# Mutations in a minibinder directed at a DUF1638 domain-containing protein

## The starting design

The starting design was a 91-residue minibinder that laid a β-sheet and its first helix against a DUF1638 domain-containing protein. All structures and outcomes described here were computed, and none was measured experimentally.

Target sequence: MVRRSKSARPQRRTVLPPTGHSLDDQSLTETGLAAPEKKVGRILLIACGALAREILTVKTRNGWDYMDLTCLPAILHIHPEKITQAVREAVEKHREVYNQIYVVYADCGTGGLLEVACKDLGVEMVKGPHCYSFFEGNDVFDARKEDETTAFYLTDFLARQFDAFIWKPMGLDRHPELRDMYFGNYTKVVYQAQLDDPDLTARAKNCADKMGLAFERRFTGYGDLETTMAQWALTAPTGGTPKKSD

Starting binder sequence: MKSKEIDGFQYYISSLDKDELREILYFFFNPILEIGGVTVYQLNGFYHALLIFYDKNGDLGVLKLRVPESSNKSELKKLAEKVKEKVKELE

Here is the predicted structure of the unmutated complex.
């Protein structure tokens, strides 16, 4: 860890994102992230727990302190039929408090049902099929997908939660002989790195080794997640000027 | 035995018995659709349709087919039918 120093970047603000204590990866997977007990900003983002760290980083570095965040359990991603109703319930729960609500979900395997629900609710969502697409940029991903029909995608979150999200739910901790049944249709892992972090890269490489797949790393940063949040910051109604961050 | 490809399908011979394999697959997946014994589930941007069967050698096989996530519900039903028809050749 010698090549990365936390003291190399001067800190211009004393306000930090919610502590790593409140952003436990297991909790983000199983329970999500609660909205603030008292509204802080005028905008609420309703997101998947798998995006919490990325959203808070993007929000903080752009000075969008008026955006509050709540997350649904990341585990809903492996039960996509439950996503649409969960998002509808979250929007309905919070619309009495927030004038502007945005849904930080792409389609995520709902077959278009989430988009219909968001239109009915009068809220915007992220475009595209899933986070693997918008982290690279939806147009870039769409142009490449026919050339990568055998790729298995990881993100920073999935690399950290591989056992809880993939390995254990698929029974591979108890029945490793099933590995080729699950992954025999794949040829490589494509690790979409949000952070330039050698330890996360090593962790993602280990996931590929466990799956028996080749490994490719792509540094994506935040892709269309950041551009979409920036668009929402610009189009928010009256009083929407972001606070300046030093 | 390792998996192999047959006419675009993945074919895997299980060393687990049928009840163990079914328990693992159904307990850890919530299938989007079940038609005629074919289970359809989603993993990492793909839909997968699989069917567990005994092959001509009496081995417990799994036949699986996958398509991109863009498939609609009627296409998922056609995916399941393709798997069923292919299994008839292998039983």
């Amino acid at each position: 860890m010698v090549r990365r120093s936390k003291s190399a970047r001067p800190q211009r603000r004393t306000v930090l994102p919610p502590t790593g204590h409140s952003l436990d990866d297991q909790s983000l997977t199983e329970t999500g992230l609660a909205a603030p007990e008292k509204k802080v900003g005028r905008i609420l983002l309703i997101a998947c727990g798998a995006l919490a760290r990325e959203i808070l980083t993007v929000k903080t570095r752009n000075g969008w302190d008026y955006m509050d965040l709540t997350c649904l359990p990341a585990i809903l991603h492996i039960h996509p039929e439950k996503i649409t109703q969960a998002v509808r319930e979250a929007v309905e729960k919070h619309r009495e408090v927030y004038n502007q609500i945005y849904v930080v979900y792409a389609d995520c395997g709902t077959g278009g049902l989430l988009e219909v629900a968001c239109k009915d609710l009068g809220v915007e969502m992220v475009k595209g099929p899933h986070c693997y697409s918008f982290f690279e940029g939806n147009d870039v991903f769409d142009a490449r997908k026919e050339d990568e029909t055998t790729a298995f995608y990881l993100t920073d979150f999935l690399a950290r939660q591989f056992d809880a999200f993939i390995w254990k739910p698929m029974g591979l901790d108890r029945h490793p002989e099933l590995r080729d049944m699950y992954f025999g249709n794949y040829t490589k892992v494509v690790y979409q790195a949000q952070l330039d972090d050698p330890d996360l890269t090593a962790r993602a490489k280990n996931c590929a080794d466990k799956m028996g797949l080749a490994f490719e790393r792509r540094f994506t940063g935040y892709g269309d997640l950041e551009t979409t949040m920036a668009q929402w910051a610009l189009t928010a109604p009256t009083g929407g000027t972001p606070k300046k961050s030093d | 035995m390792k998996s192999k490809e047959i006419d675009g399908f993945q074919y895997y011979i299980s060393s687990l018995d049928k009840d163990e394999l079914r328990e693992i697959l159904y307990f850890f997946f919530n299938p989007i659709l079940e038609i005629g014994g074919v289970t359809v589930y989603q993993l990492n941007g793909f839909y997968h349709a699989l069917l567990i069967f005994y092959d001509k050698n009496g081995d417990l096989g799994v036949l699986k087919l996958r398509v991109p996530e863009s498939s609609n519900k009627s296409e998922l039903k056609k995916l399941a039918e393709k798997v069923k028809e292919k299994v008839k050749e292998l039983e």

The binder's first helix and nearby strands covered a largely hydrophobic, helical stretch of the target that included Met170, Leu178, Met181 and Tyr182. Binder loops reached toward target Tyr132, Phe152 and Tyr153, and toward the target loop around Gly109. Each variant was built on, and compared with, the best design so far, called the baseline.

## Phe28→Tyr/Gly45→Glu/Arg66→Ile

Binder Phe28 lay against target Pro169, Met170, Gly171 and Arg174, Gly45 grazed His130, and Arg66 hydrogen-bonded to the backbone of Thr149 and Asn185. The variant scored level with the baseline and was not kept. Glu45 gained a hydrogen bond to target His130, while Ile66 gave up the arginine's bonds and Tyr28 lost Arg174. Gains and losses may have cancelled.

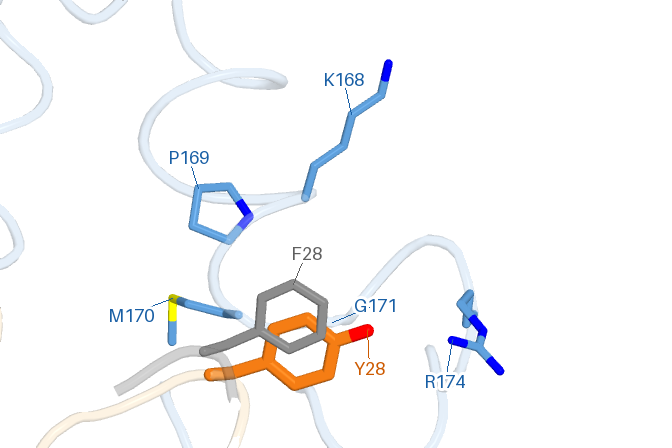
Phe28→Tyr near target Pro169, Met170, Gly171 and Arg174, with the old side chain gray, the new one orange and target residues blue. Only one of the repeated predictions is pictured each time, with dashes for its possible hydrogen bonds; a bond that most other predictions lack is treated as absent in the text.

## Glu69→Arg

Binder Glu69, in a loop, hydrogen-bonded to the backbone of target Gly109 and sat close to Asp107. The mutation was predicted to boost binding and entered the baseline. Arg69 made no persistent target contact, so the benefit probably came from removing the repulsion between neighbouring negative charges.

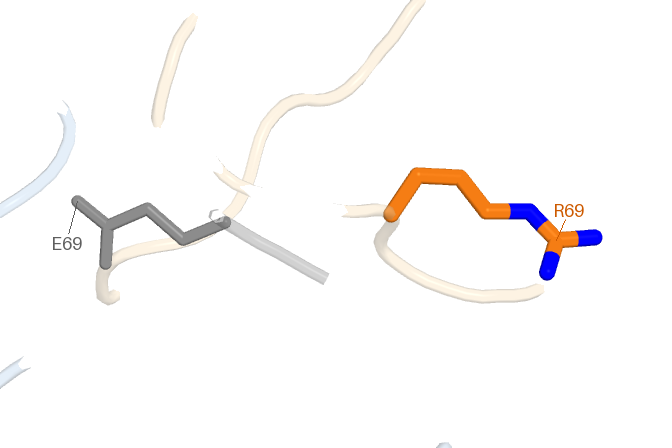
Glu69→Arg, with the old binder laid onto the new pose and no target residue close enough to be drawn.

## Tyr12→Met/Phe28→Asp/Tyr41→Asp

Binder Tyr12 rested on target Asp180 and Met181, Phe28 covered Pro169 through Gly171, and Tyr41 had no lasting contact. By the model, this variant was far less likely to bind. It could not be placed reliably. A carboxylate beside target Met170 could have been costly, but the three mutations were not separated.

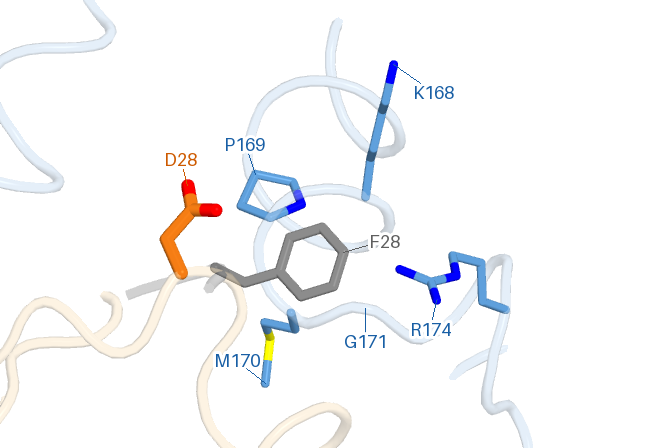
Phe28→Asp near target Pro169, Met170 and Gly171, with the variant laid onto the earlier design's pose.

## His48→Phe

On a binder strand, His48 touched and hydrogen-bonded to target Tyr186. The variant scored far below the baseline, and its pose was uncertain. Phenylalanine retains a ring but lacks the imidazole nitrogens, suggesting that this position needed a polar partner for the tyrosine.

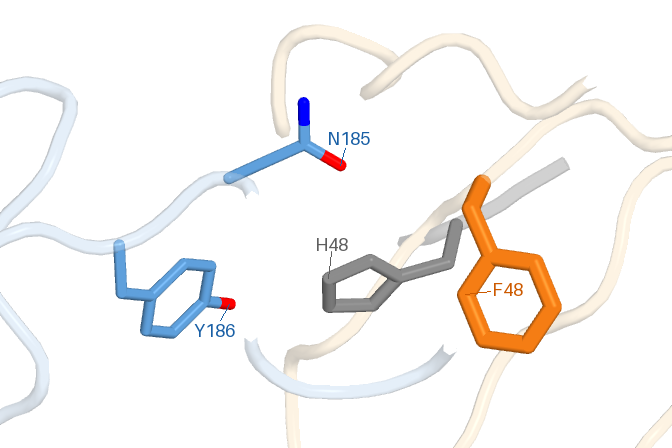
His48→Phe beside target Asn185 and Tyr186.

## Phe28→Met/Asn44→Asp/Lys73→Asn

Binder Phe28 lay on target Pro169 through Gly171, and Lys73 had no regular partner. Asn44 nestled among target Tyr132, Phe152 and Tyr153, hydrogen-bonding to Tyr132 and the Tyr153 backbone. Together the mutations were predicted to diminish binding greatly. Met28 preserved the old contacts, whereas Asp44 kept only Phe152. Aspartate adds charge and lacks the amide's hydrogen-bond donor, making it the likeliest cause.

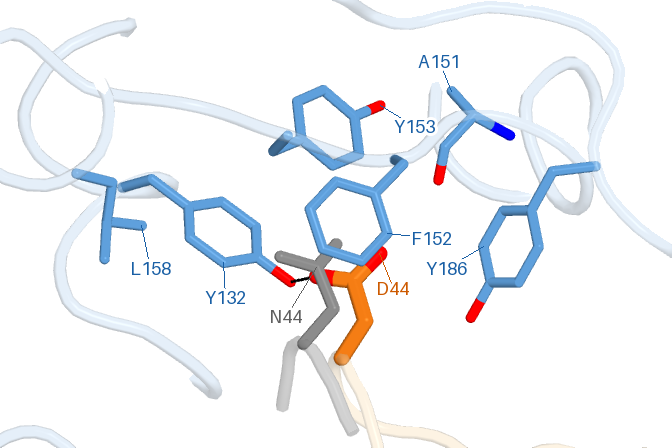
Asn44→Asp among target Tyr132, Phe152 and Tyr153.

## Gly45→Ser

Binder Gly45 only brushed target His130 and Tyr132. Serine made the design much less likely to bind, by the model, and no dependable pose emerged. The contacts did not explain this, and simple crowding seemed unlikely because the larger glutamate had been accommodated in an earlier combination.

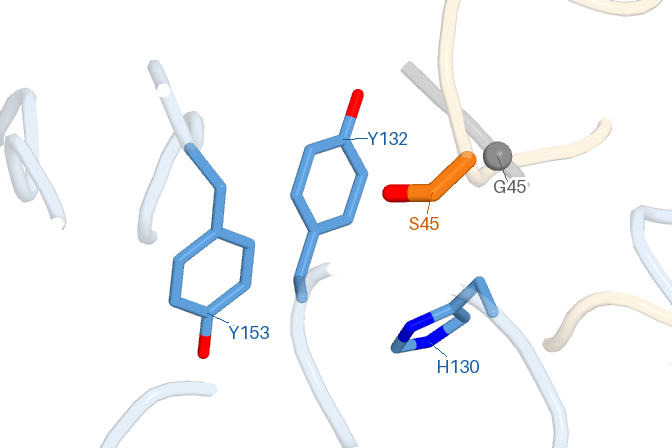
Gly45→Ser near target His130, Tyr132 and Tyr153, with the variant laid onto the earlier design's pose.

## Leu43→Phe

From its strand, binder Leu43 pressed against target Phe152 and Met170. The variant scored below the baseline. Phe43 reached the same partners, so the larger, stiffer ring may simply have fitted this hydrophobic space less well.

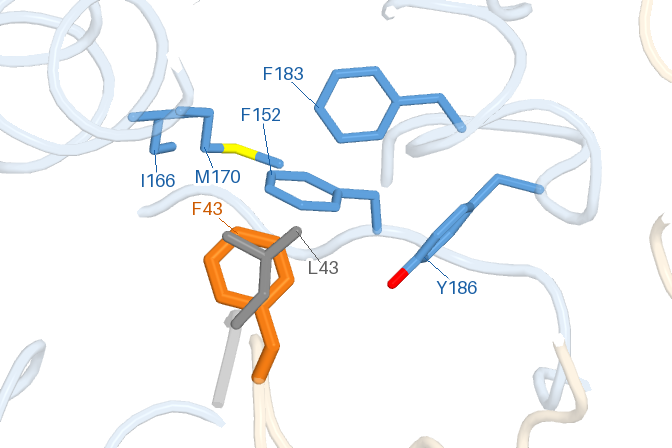
Leu43→Phe near target Phe152, Met170 and Phe183.

## Asn44→Asp/Lys64→Ser

Binder Asn44 bonded to target Tyr132 and the Tyr153 backbone, while Lys64 bonded to Asn185 and the backbone of Met181 and Tyr182. The pair was predicted to diminish binding sharply, leaving no trustworthy pose. Serine was probably too short to replace lysine at those helix carbonyls, although Asp44 could also have accounted for the loss.

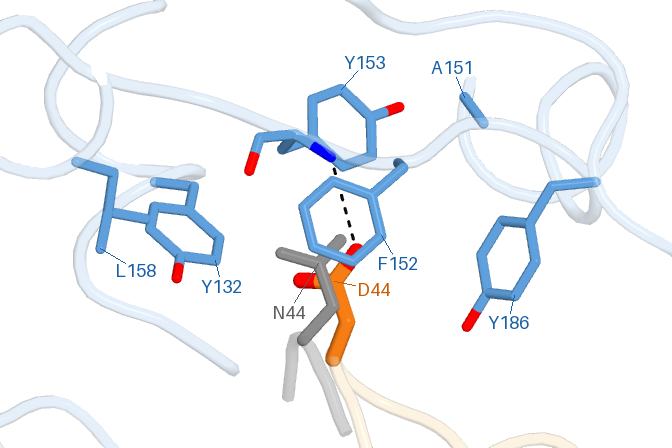
Asn44→Asp with target Tyr132, Phe152, Tyr153 and Tyr186.

## Glu20→Asp/Ile24→Val/Asn44→His

Binder Glu20 had no stable contact, Ile24 touched target His175 and Leu178, and Asn44 occupied its aromatic site by Tyr132. This variant fell far below the baseline in score and had no well-defined placement. Histidine may have been unable to reproduce the asparagine's hydrogen-bond geometry, though the other mutations may have contributed.

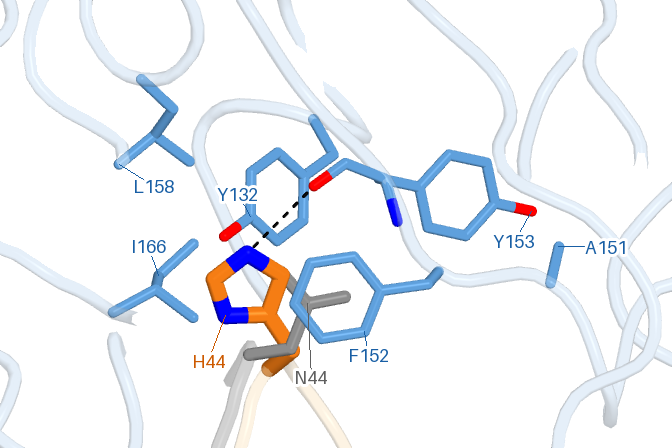
Asn44→His near target Tyr132, Phe152 and Tyr153.

## Gln10→Phe/Ile13→Val/Phe28→Asn

Binder Gln10 touched target Asn185, Ile13 had no consistent partner, and Phe28 covered Pro169 through Gly171. The model found the variant about as likely to bind as the baseline, which was retained. Phe10 spread onto target Asp180, Met181 and Gly184, and Asn28 kept the ring's partners. Position 28 apparently did not require an aromatic residue, unless Phe10 compensated.

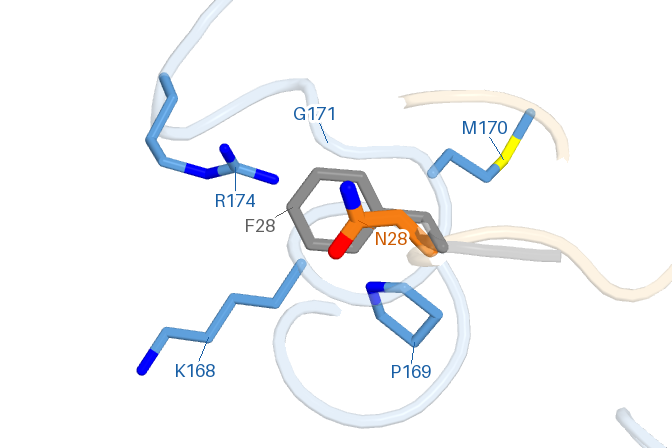
Phe28→Asn against target Pro169, Met170 and Gly171.

## Asn44→Thr

Binder Asn44, hydrogen-bonded to target Tyr132 and the Tyr153 backbone, was here changed alone. Threonine was predicted to diminish binding severely, and the binder could not be positioned with confidence. The shorter, branched side chain probably could not bridge those partners, implying that polarity alone was insufficient.

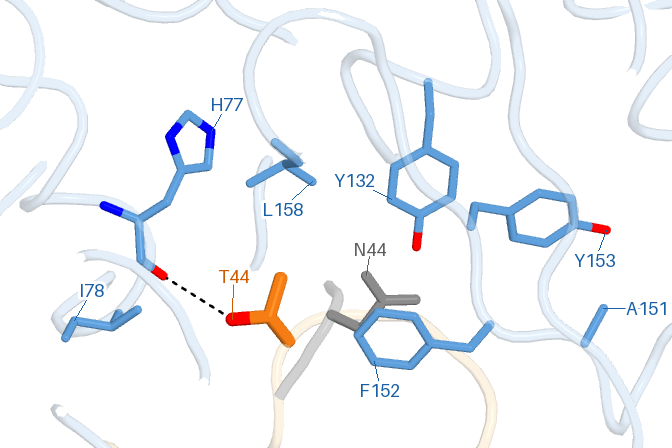
Asn44→Thr near target Tyr132, Phe152 and Tyr153.

## Leu25→Phe

In the binder's first helix, Leu25 leaned on target Tyr182. The variant was less likely to bind, by the model. Phe25 kept that contact and added target Met181, so the contacts alone did not account for the decline; the ring may have been too bulky.

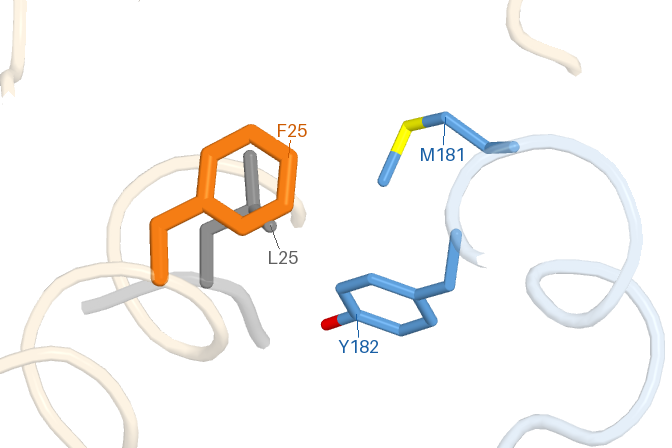
Leu25→Phe beside target Met181 and Tyr182.

## Ile24→Leu/Leu43→His

Binder Ile24 contacted target His175 and Leu178, and Leu43 contacted Phe152 and Met170. The variant scored far below the baseline and lacked a credible pose. A polar imidazole in the hydrophobic site at position 43 was a plausible cause, but Leu24 was not tested separately.

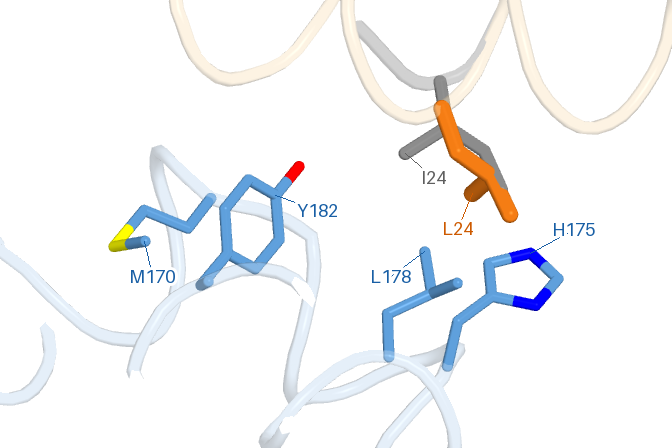
Ile24→Leu near target Met170, His175, Leu178 and Tyr182, with the variant laid onto the earlier design's pose.

## Leu16→Ile/Phe46→His

Binder Leu16 touched target Leu178, and Phe46 lay against Tyr153. By the model, the variant was more likely to bind, and it became the baseline. Ile16 extended to target His175 and Glu177, while His46 hydrogen-bonded to Tyr186 and the Thr149 backbone. Either the wider packing or the new polar bonds could have helped.

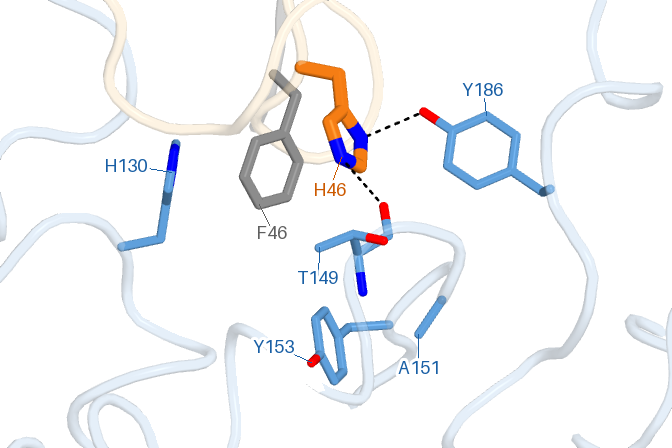
Phe46→His among target Thr149, Tyr153 and Tyr186.

## Ser15→Asp/Tyr41→Arg/Tyr47→Phe

Binder Ser15 and Tyr41 lightly touched target Glu177 and Tyr182, respectively, and Tyr47 hydrogen-bonded to the Gly109 backbone. The combination was predicted to diminish binding. None of the new residues held a target contact, and binder Gln42 lost Pro80 and Gly109. Removing the Tyr47 hydroxyl may have loosened this edge, and Asp15 may have been repelled by target Glu177.

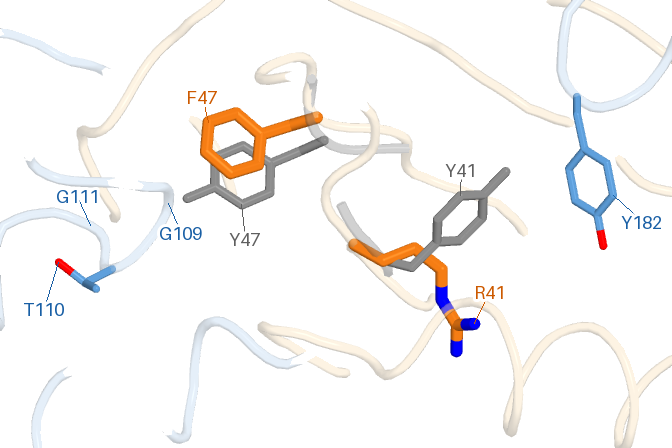
Tyr47→Phe and Tyr41→Arg with target Gly109, Thr110, Gly111 and Tyr182.

## Glu20→Asp/Phe29→Leu/Ile52→Leu

Binder Glu20 now hydrogen-bonded to target His175, Phe29 sat against Met170 and Tyr182, and Ile52 had no steady partner. The variant scored above the baseline and replaced it. Leu29 retained only Tyr182, and neither Asp20 nor Leu52 engaged the target. These losses did not explain the gain, although a smaller residue at 29 might have eased the helix's fit.

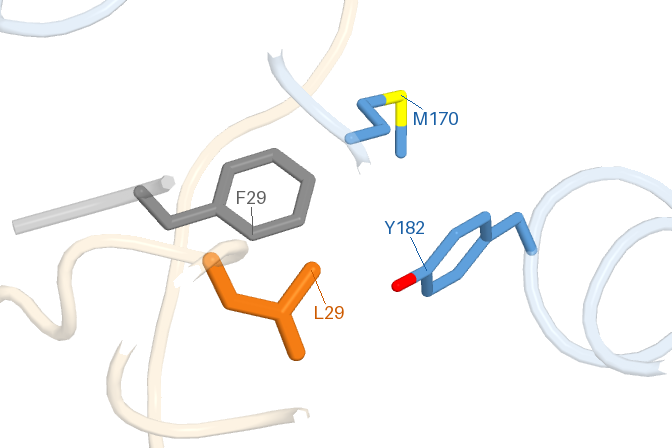
Phe29→Leu near target Met170 and Tyr182.

## Arg66→Ile/Arg69→Leu

Binder Arg66 bonded to the backbone of target Thr149 and Asn185 and touched Thr150 and Tyr186. Arg69 had come to rest on target Phe141 and Tyr153, bonding to the Ala151 backbone. The mutations were predicted to boost binding and were carried forward. Ile66 packed against target Asn185 and Tyr186, and Leu69 met His130, although binder His46 lost its bond to Tyr186. Compact nonpolar side chains may have been cheaper to bury than flexible, charged ones.

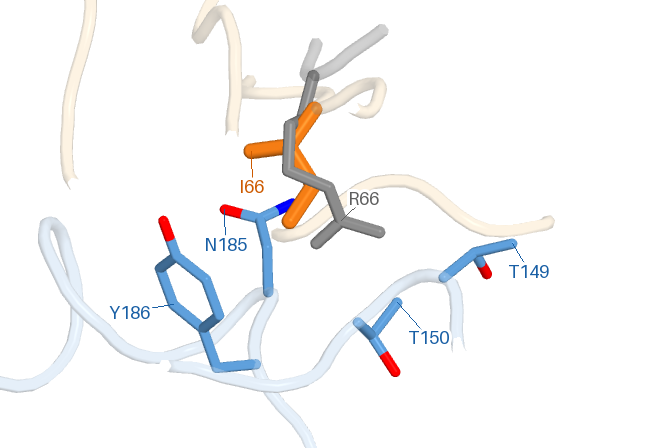
Arg66→Ile near target Thr149, Thr150, Asn185 and Tyr186.

## The resulting design and the target's preferences

That variant was the best overall, scoring far above the starting design with a confidently predicted interface. It carried Leu16→Ile, Glu20→Asp, Phe29→Leu, Phe46→His, Ile52→Leu, Arg66→Ile and Glu69→Leu.

Final binder sequence: MKSKEIDGFQYYISSIDKDDLREILYFFLNPILEIGGVTVYQLNGHYHALLLFYDKNGDLGVLKLIVPLSSNKSELKKLAEKVKEKVKELE

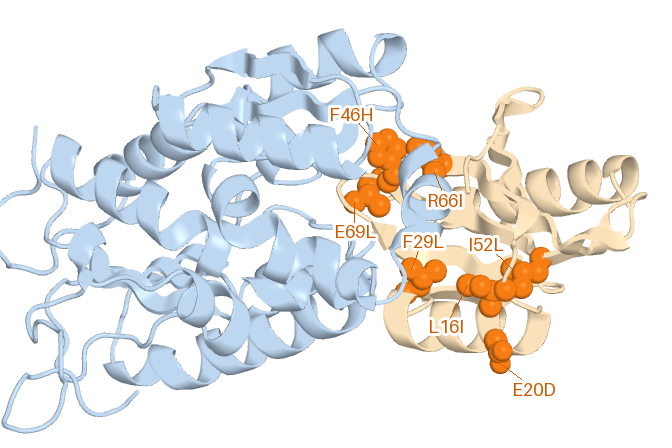
The final complex, with the target pale blue, the binder pale orange and side chains that differ from the start as orange spheres.

The predictions favored precise polar anchors: binder Asn44 against target Tyr132 and Tyr153, and His48 against Tyr186. Every variant that replaced either scored far lower. Binder Lys64 also bonded to target Tyr182 and Asn185, though its importance was not isolated.

On the hydrophobic face formed by target Phe152, Met170, Met181 and Tyr182, the predictions preferred leucine to phenylalanine at binder positions 25 and 43. Leu29, Ile16, His46, Ile66 and Leu69 were favored only within combinations. Position 28 accepted tyrosine or asparagine alongside other mutations.

The predictions argued against an acidic residue at binder position 69 near target Asp107, against serine at 45, and against enlarging those leucines merely to add contact.